Designing a minibinder for aminoalkylphosphonate N-acetyltransferase

The target is aminoalkylphosphonate N-acetyltransferase from Enterobacterales.

Target sequence: MSVELRSATLNDWQSVYGLICELKQREFDRDAFRAGFAANLLDSRFRYQLALHNGHPVAMVGLHLQFHLHHVNWIAEIQELVVMPQGRGLGIGKRLLAWAEQEARQEGAEMIELSTSTGRQDAHRFYQREAYQPTHVRFTKAL

Starting binder sequence: MVTIEELRRAARQMARAYRRIRDPEIREAVAFFLEILREFLGSKRASNPRKRAILYRILERMRRRFRRLRR

Computed backbone of the complex, before any changes:
């Protein structure tokens, strides 16, 4: 029984799609997903890591790095972190989070941040255990 | 609004640019996207203006990256 981490490639798009569908609990336009994923993979500011359990992708983290004017520094953001039900209980989320934090450190980011919906209590507990502080409120408006 | 013809023209422009791309990673990603566009334009999905617009915006983003990455 082994868990392996590796970077996502274009050939992983179907696995990544399935993971994002699990994260959001819905389906998406596959044409736009495939195209957007390919575009993001060309942009070194987007980093995608997969976790494989016995050779099968069961989890992922998506990391974005950007210079924030109001920090006058690079900030890392976890845009996606999801573990499929069959991959839970194996510490995979913590391993992916550790990878993202190290990646951000290597790029000199001042901090790493994320947003999670107010209804995701398990996610809130997980991040608090990992020393993340809920310092901000995110406002959204549909356009 | 992005029309079907506008998307076709943009796809042809990208296909022409593809012939000059030497970086293997960029070539692979562009080929992948061109296949998506080919499949889309040959399907009834191309009649959906929102789907056309999303693909067009992604295509334009990639075209800007080619200019920055060409050396």
């Amino acid at each position: 029984m082994s868990v392996e981490l590796r970077s996502a490639t274009l050939n992983d798009w179907q696995s990544v799609y399935g993971l994002i569908c699990e994260l959001k609990q819905r389906e998406f336009d596959r044409d736009a997903f495939r195209a957007g994923f390919a575009a993001n993979l060309l942009d070194s500011r987007f980093r995608y890591q997969l976790a494989l359990h016995n050779g099968h992708p069961v989890a992922m983290v998506g990391l974005h790095l950007q210079f924030h004017l109001h920090h006058v520094n690079w900030i890392a953001e976890i845009q996606e972190l999801v573990v499929m039900p069959q991959g839970r209980g194996l510490g995979i989320g913590k391993r992916l989070l550790a990878w993202a934090e190290q990646e951000a450190r290597q790029e000199g980011a001042e901090m790493i941040e994320l947003s999670t919906s107010t209804g995701r209590q398990d996610a809130h507990r997980f991040y608090q255990r990992e020393a993340y502080q809920p310092t901000h409120v995110r406002f959204t408006k549909a356009l | 609004m992005v029309t079907i013809e506008e998307l076709r023209r943009a796809a042809r422009q990208m296909a022409r640019a593809y012939r000059r791309i030497r970086d293997p990673e960029i070539r692979e990603a562009v080929a992948f996207f061109l296949e998506i566009l080919r499949e889309f334009l040959g399907s009834k999905r191309a009649s959906n203006p929102r789907k056309r617009a999303i693909l067009y915006r992604i295509l334009e983003r990639m075209r800007r990256r080619f200019r920055r990455l060409r050396r």

Every structure and binding outcome described here is a computational prediction, not a measurement.

1. Problem: The starting binder is the first incumbent. What does M62D, in its helix 3, do? Solution: Predicted affinity is far lower. M62 rests against target A39, whereas the variant cannot be placed reliably on the target. Aspartate is short, charged and costly to bury, so it probably suits this nonpolar spot poorly. The incumbent stays.

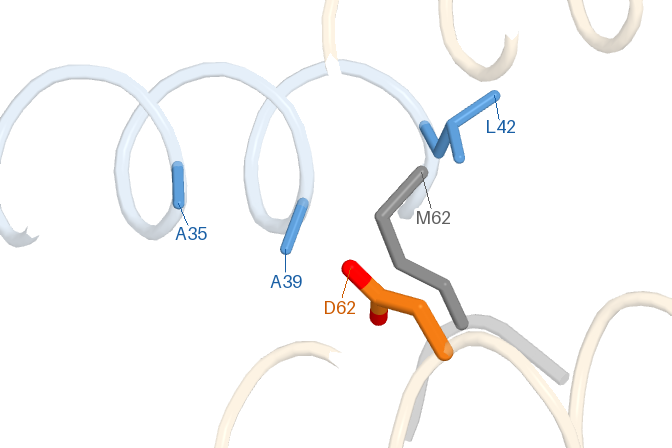
Binder swap M62D near target A35, A39 and L42, with the old side chain gray, the new one orange and target residues blue. Each close-up shows one of several predicted models, with close polar atoms joined by dashes; the description keeps to bonds found in a majority of the models.

2. Problem: How does E39D/L55R/I58W compare with the incumbent? Solution: The modelled interaction gets much weaker, with no dependable pose. In the incumbent, E39 forms a salt bridge with target R34, L55 touches target D31, and I58 lies over target A35 and G36. Aspartate may fall short of R34, or tryptophan may hold the helices apart, but neither effect is isolated. The swaps are dropped.

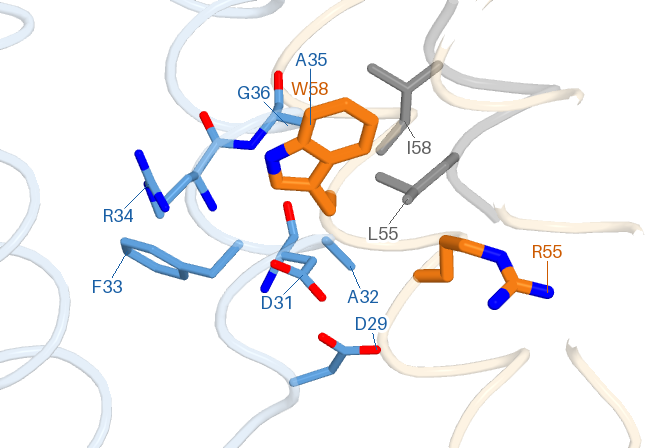
I58W and L55R, overlaid on the earlier pose, near target D31, A32, A35 and G36.

3. Problem: What follows from F32W/L55S? Solution: The pair is expected to reduce affinity sharply and is discarded. Binder F32 nestles among target L10, W13, R34 and A38, and the variant has no trustworthy placement. Tryptophan may overfill that site, while serine removes most of the nonpolar surface that L55 offers target D31.

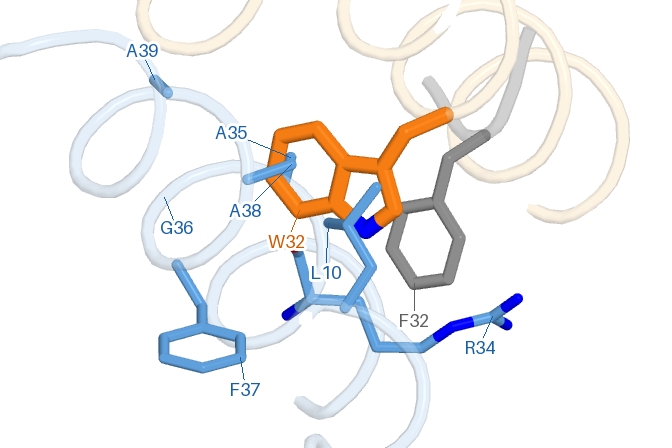
F32W, superimposed on the earlier pose, near target L10, R34 and A38.

4. Problem: How does F32L/E39R/F40Y fare? Solution: Predicted affinity is lower, so the incumbent stands. The variant's pose is uncertain, but leucine gives up the ring that meets target L10 and W13, and arginine puts a positive charge where E39 paired with target R34. Either could hurt. Binder F40 only grazed target D31, leaving the tyrosine hard to judge.

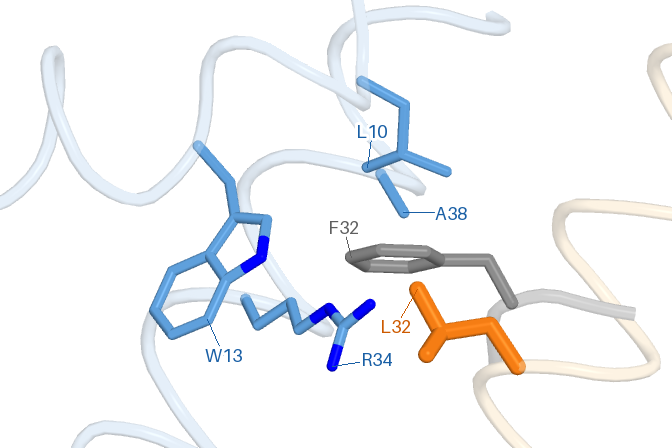
F32L with target L10, W13, R34 and A38.

5. Problem: What is the effect of A29R/R45M/L55E? Solution: It is predicted to be strongly deleterious, and no convincing complex emerges. Binder A29 sat against target L42, while the binder's loop residue R45 formed a salt bridge with target D31. Removing that positive charge and adding a negative one at 55 plausibly makes D31 an unwelcome neighbor. The long, charged R29 may also fit poorly. None is kept.

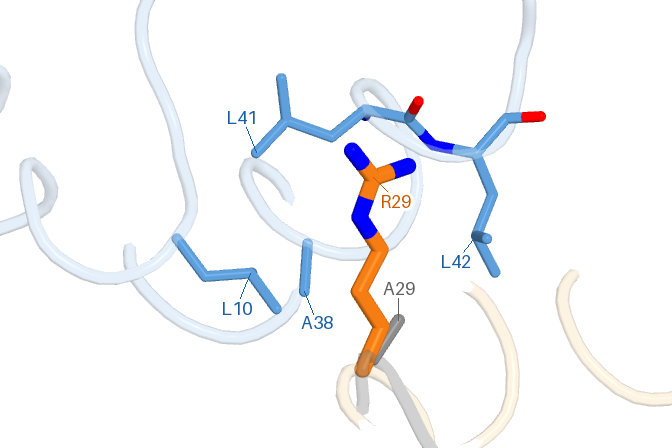
A29R, placed on the earlier pose, near target L10, A38, L41 and L42.

6. Problem: What happens with R65K, in helix 3? Solution: The swap is predicted to be neutral. Lysine keeps the contact and salt bridge with target D43, but loses arginine's packing and backbone hydrogen bond with target L42. It also comes near the like charge of target R45. The retained charge pair may be what matters more here. The incumbent keeps arginine.

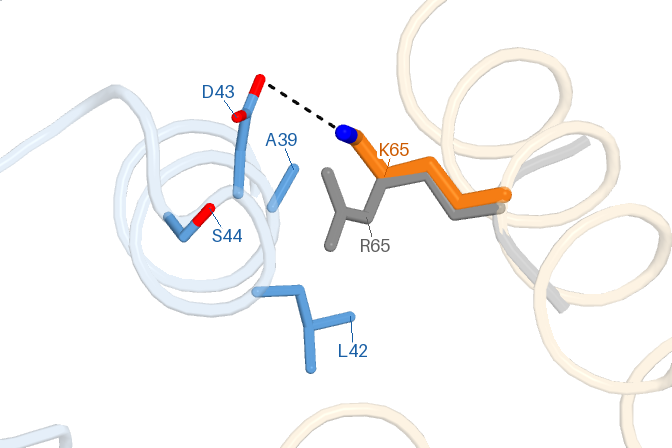
R65K with target A39, L42, D43 and S44.

7. Problem: Where does F33R/E39S/R65L leave the design? Solution: Predicted affinity falls steeply, and the binder finds no reliable position. The swaps remove the partners for salt bridges to target R34 and D43, and put a charge where binder F33 covered target A35. Their separate costs are unknown, and all are rejected.

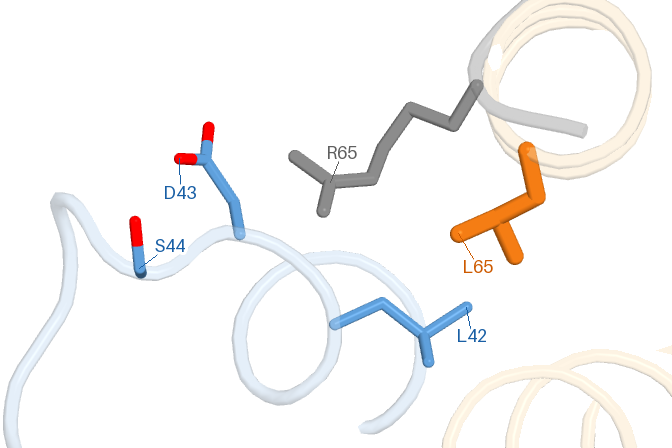
R65L, overlaid on the earlier pose, near target L42, D43 and S44.

8. Problem: What does K51R, in helix 3, do? Solution: It is expected to enhance affinity. Lysine merely touched target D29, while arginine both touches it and forms a salt bridge, perhaps because its broad guanidinium group reaches the carboxylate more easily. Binder F40 also settles against target D31. The variant becomes the incumbent.

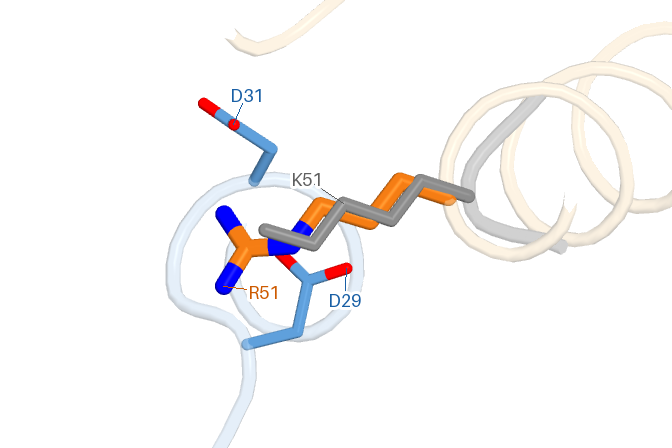
K51R with target D29 and D31.

9. Problem: How does F33K/I36V/L55I compare with the incumbent? Solution: The modelled interaction is much weaker, and its geometry is unresolved. Binder F33 covered target A35, I36 met target D31, R34 and A35, and L55 met D31. Burying lysine against A35 is a plausible cause, although the other swaps alter nearby packing too. The incumbent is unchanged.

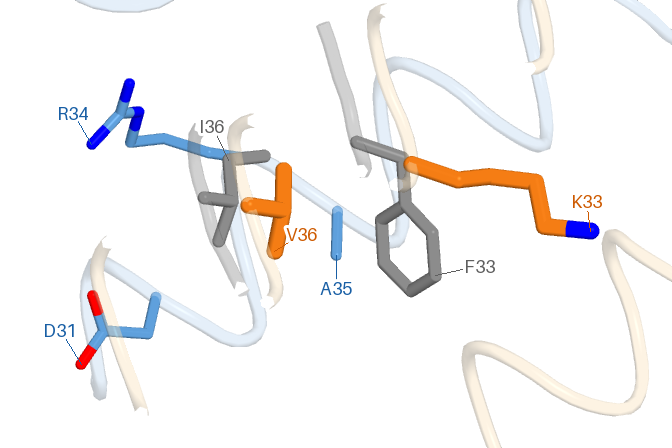
I36V and F33K, superimposed on the earlier pose, near target D31, R34 and A35.

10. Problem: What comes of I36V/R70L? Solution: Predicted affinity is higher, and both swaps join the incumbent. The smaller valine keeps target D31 and R34 but lets go of A35. Binder position 70 has no lasting target contact before or after, yet nearby F66 now meets target L42. A subtle repositioning may explain the gain, which cannot be assigned to either swap. Valine's presence here suggests that it was not enough by itself to spoil round 9.

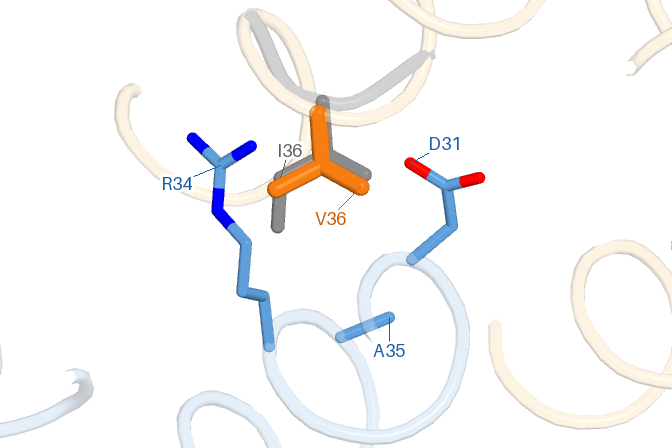
I36V with target D31, R34 and A35.

11. Problem: What is the effect of A29L, in helix 2? Solution: Predicted affinity is essentially unchanged. Leucine extends alanine's contact with target L42 to L10 and L41, and binder R61 gains contact with target A39 and a hydrogen bond to N40. However, binder E28 leaves target L10, and R65 loses its hydrogen bond to L42 and its packing against D43. Gains and losses appear to cancel, so alanine stays.

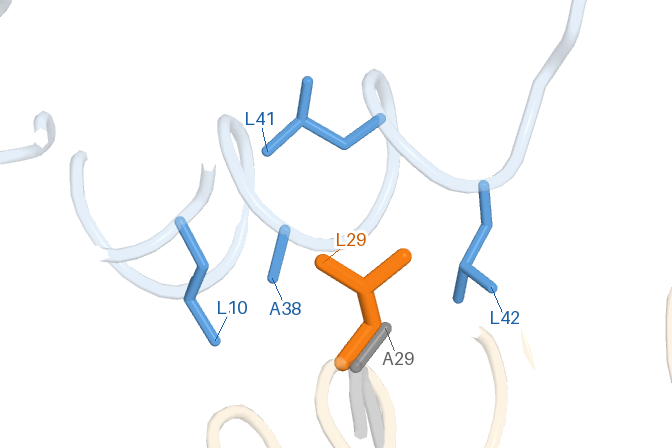
A29L with target L10, A38, L41 and L42.

12. Problem: How does A29L/F33L fare? Solution: The pair is expected to reduce affinity. Binder L29 again reaches target L10, L41 and L42, and L33 touches A35 as phenylalanine did. Binder E28 loses target L10, and I58 loses target G36. Since A29L alone was neutral, F33L seems unfavorable in this setting, perhaps by changing how the helices sit. Neither is adopted.

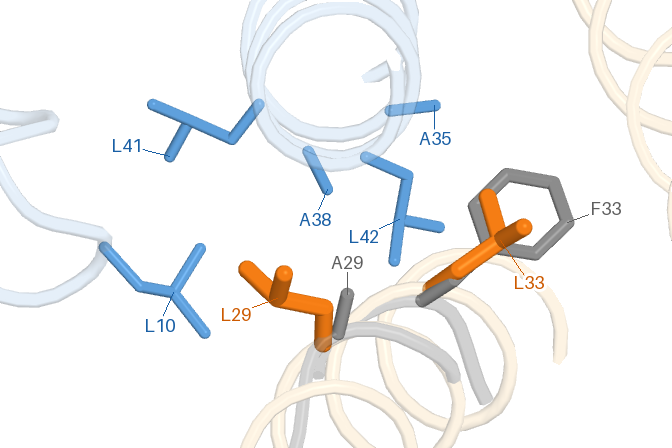
A29L and F33L with target L10, A35, A38, L41 and L42.

13. Problem: What follows from E25R/A29L/L69I? Solution: The modelled interaction gets weaker, and the incumbent remains. Binder E25 scarcely reached target L42, whereas R25 donates a hydrogen bond to the backbone of target L41. L29 makes the same expanded contacts as before, and binder position 69 has no steady partner either way. These contacts do not explain the decline.

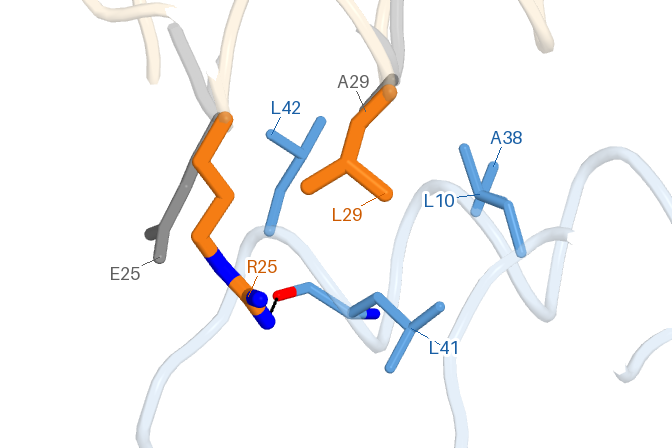
A29L and E25R with target L10, A38, L41 and L42.

14. Problem: What does F33L/M62F/L69I do? Solution: The combination is predicted to be beneficial and becomes the incumbent. Binder L33 touches target A38 as well as A35, and F62 extends methionine's contact with target A39 to L42. I69 still has no steady contact. Binder R65 gains a hydrogen bond to the backbone of A39, although R51 loses its salt bridge to target D29. Fuller nonpolar coverage probably outweighs that loss. M62F is a tempting explanation, since the other swaps appeared in unsuccessful rounds, but it is never tested alone.

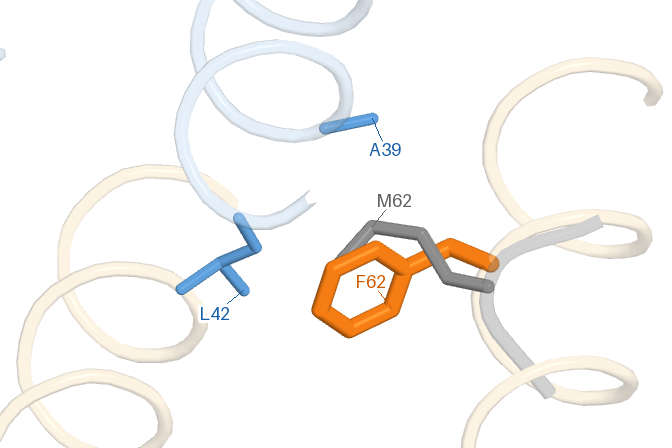
M62F with target A39 and L42.

15. Problem: How does L33A/I54V/L55A compare with the incumbent? Solution: Predicted affinity is far lower, with no credible pose. Binder L33 covered target A35 and A38, I54 brushed target A32, and L55 met target D31. Shrinking them all probably leaves gaps that the target's small alanines cannot fill. The swaps are set aside.

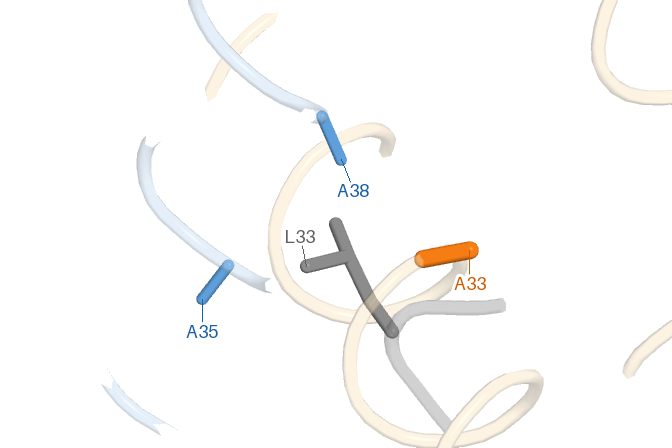
L33A with target A35 and A38.

16. Problem: What happens with R51Y/I58L? Solution: The pair is expected to reduce affinity greatly, and the variant's placement is unclear. Tyrosine removes the positive charge beside target D29. Leucine has the same volume as isoleucine but branches differently, and may fit less well over target A32, A35 and G36. Either could be responsible, and the incumbent holds.

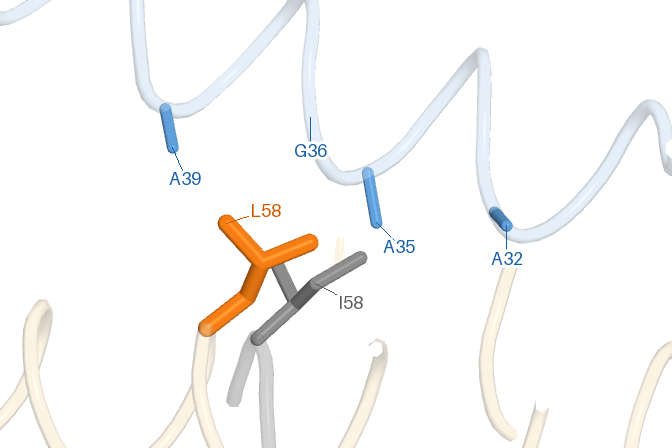
I58L with target A32, A35, G36 and A39.

17. Problem: What is the effect of L55M, in helix 3? Solution: It is predicted to be deleterious, so leucine stays. Methionine keeps the contact with target D31 and adds A35, which does not account for the drop. Its greater flexibility may make it more costly to hold in place.

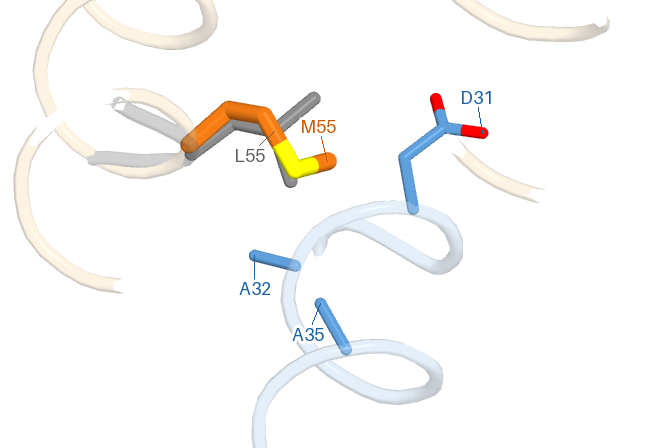
L55M with target D31, A32 and A35.

The best design overall is the incumbent from round 14, carrying F33L/I36V/K51R/M62F/L69I/R70L. Its interface is confidently modelled, and its predicted affinity is far higher than that of the starting binder.

Final binder sequence: MVTIEELRRAARQMARAYRRIRDPEIREAVAFLLEVLREFLGSKRASNPRRRAILYRILERFRRRFRRILR

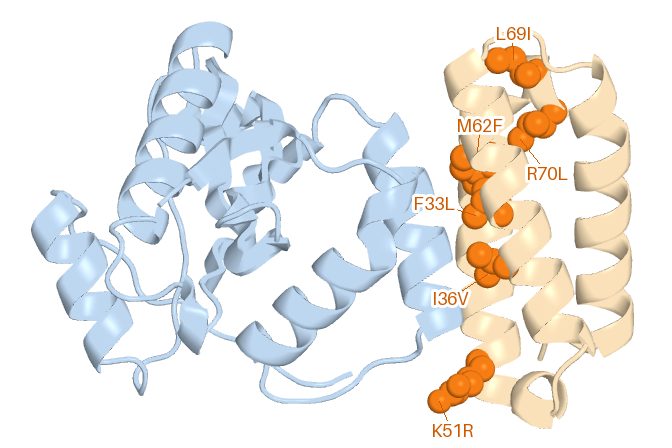
The whole final complex, with the target pale blue, the binder pale orange and side chains that differ from the start as orange spheres.

The predictions favor a binder whose helices 2 and 3 cover the target's alanine-rich helix with closely fitted nonpolar side chains. On helix 2, F32 meets target L10, W13, R34 and A38, L33 covers A35 and A38, and V36 and F40 adjoin D31. On helix 3, L55 meets target D31, I58 lies over A32, A35 and G36, and F62 spans A39 and L42. Binder I26, A29 and F66 also surround target L42, and leucine at 29 brings no predicted advantage.

Around this core, the predictions favor complementary charges: binder E39 for target R34, R45 for target D31, R51 near target D29, and R65 near target D43. Lysine does about as well at 65, but less well at 51 where the two are compared directly.

They argue against aspartate at binder position 62 and methionine at 55, each tested alone. With less certainty, because the swaps came in groups, they also disfavor charges at 33, replacing F32 or I58, shrinking several core residues together, and removing the charged partners at the rim. Added contacts alone do not guarantee higher predicted affinity.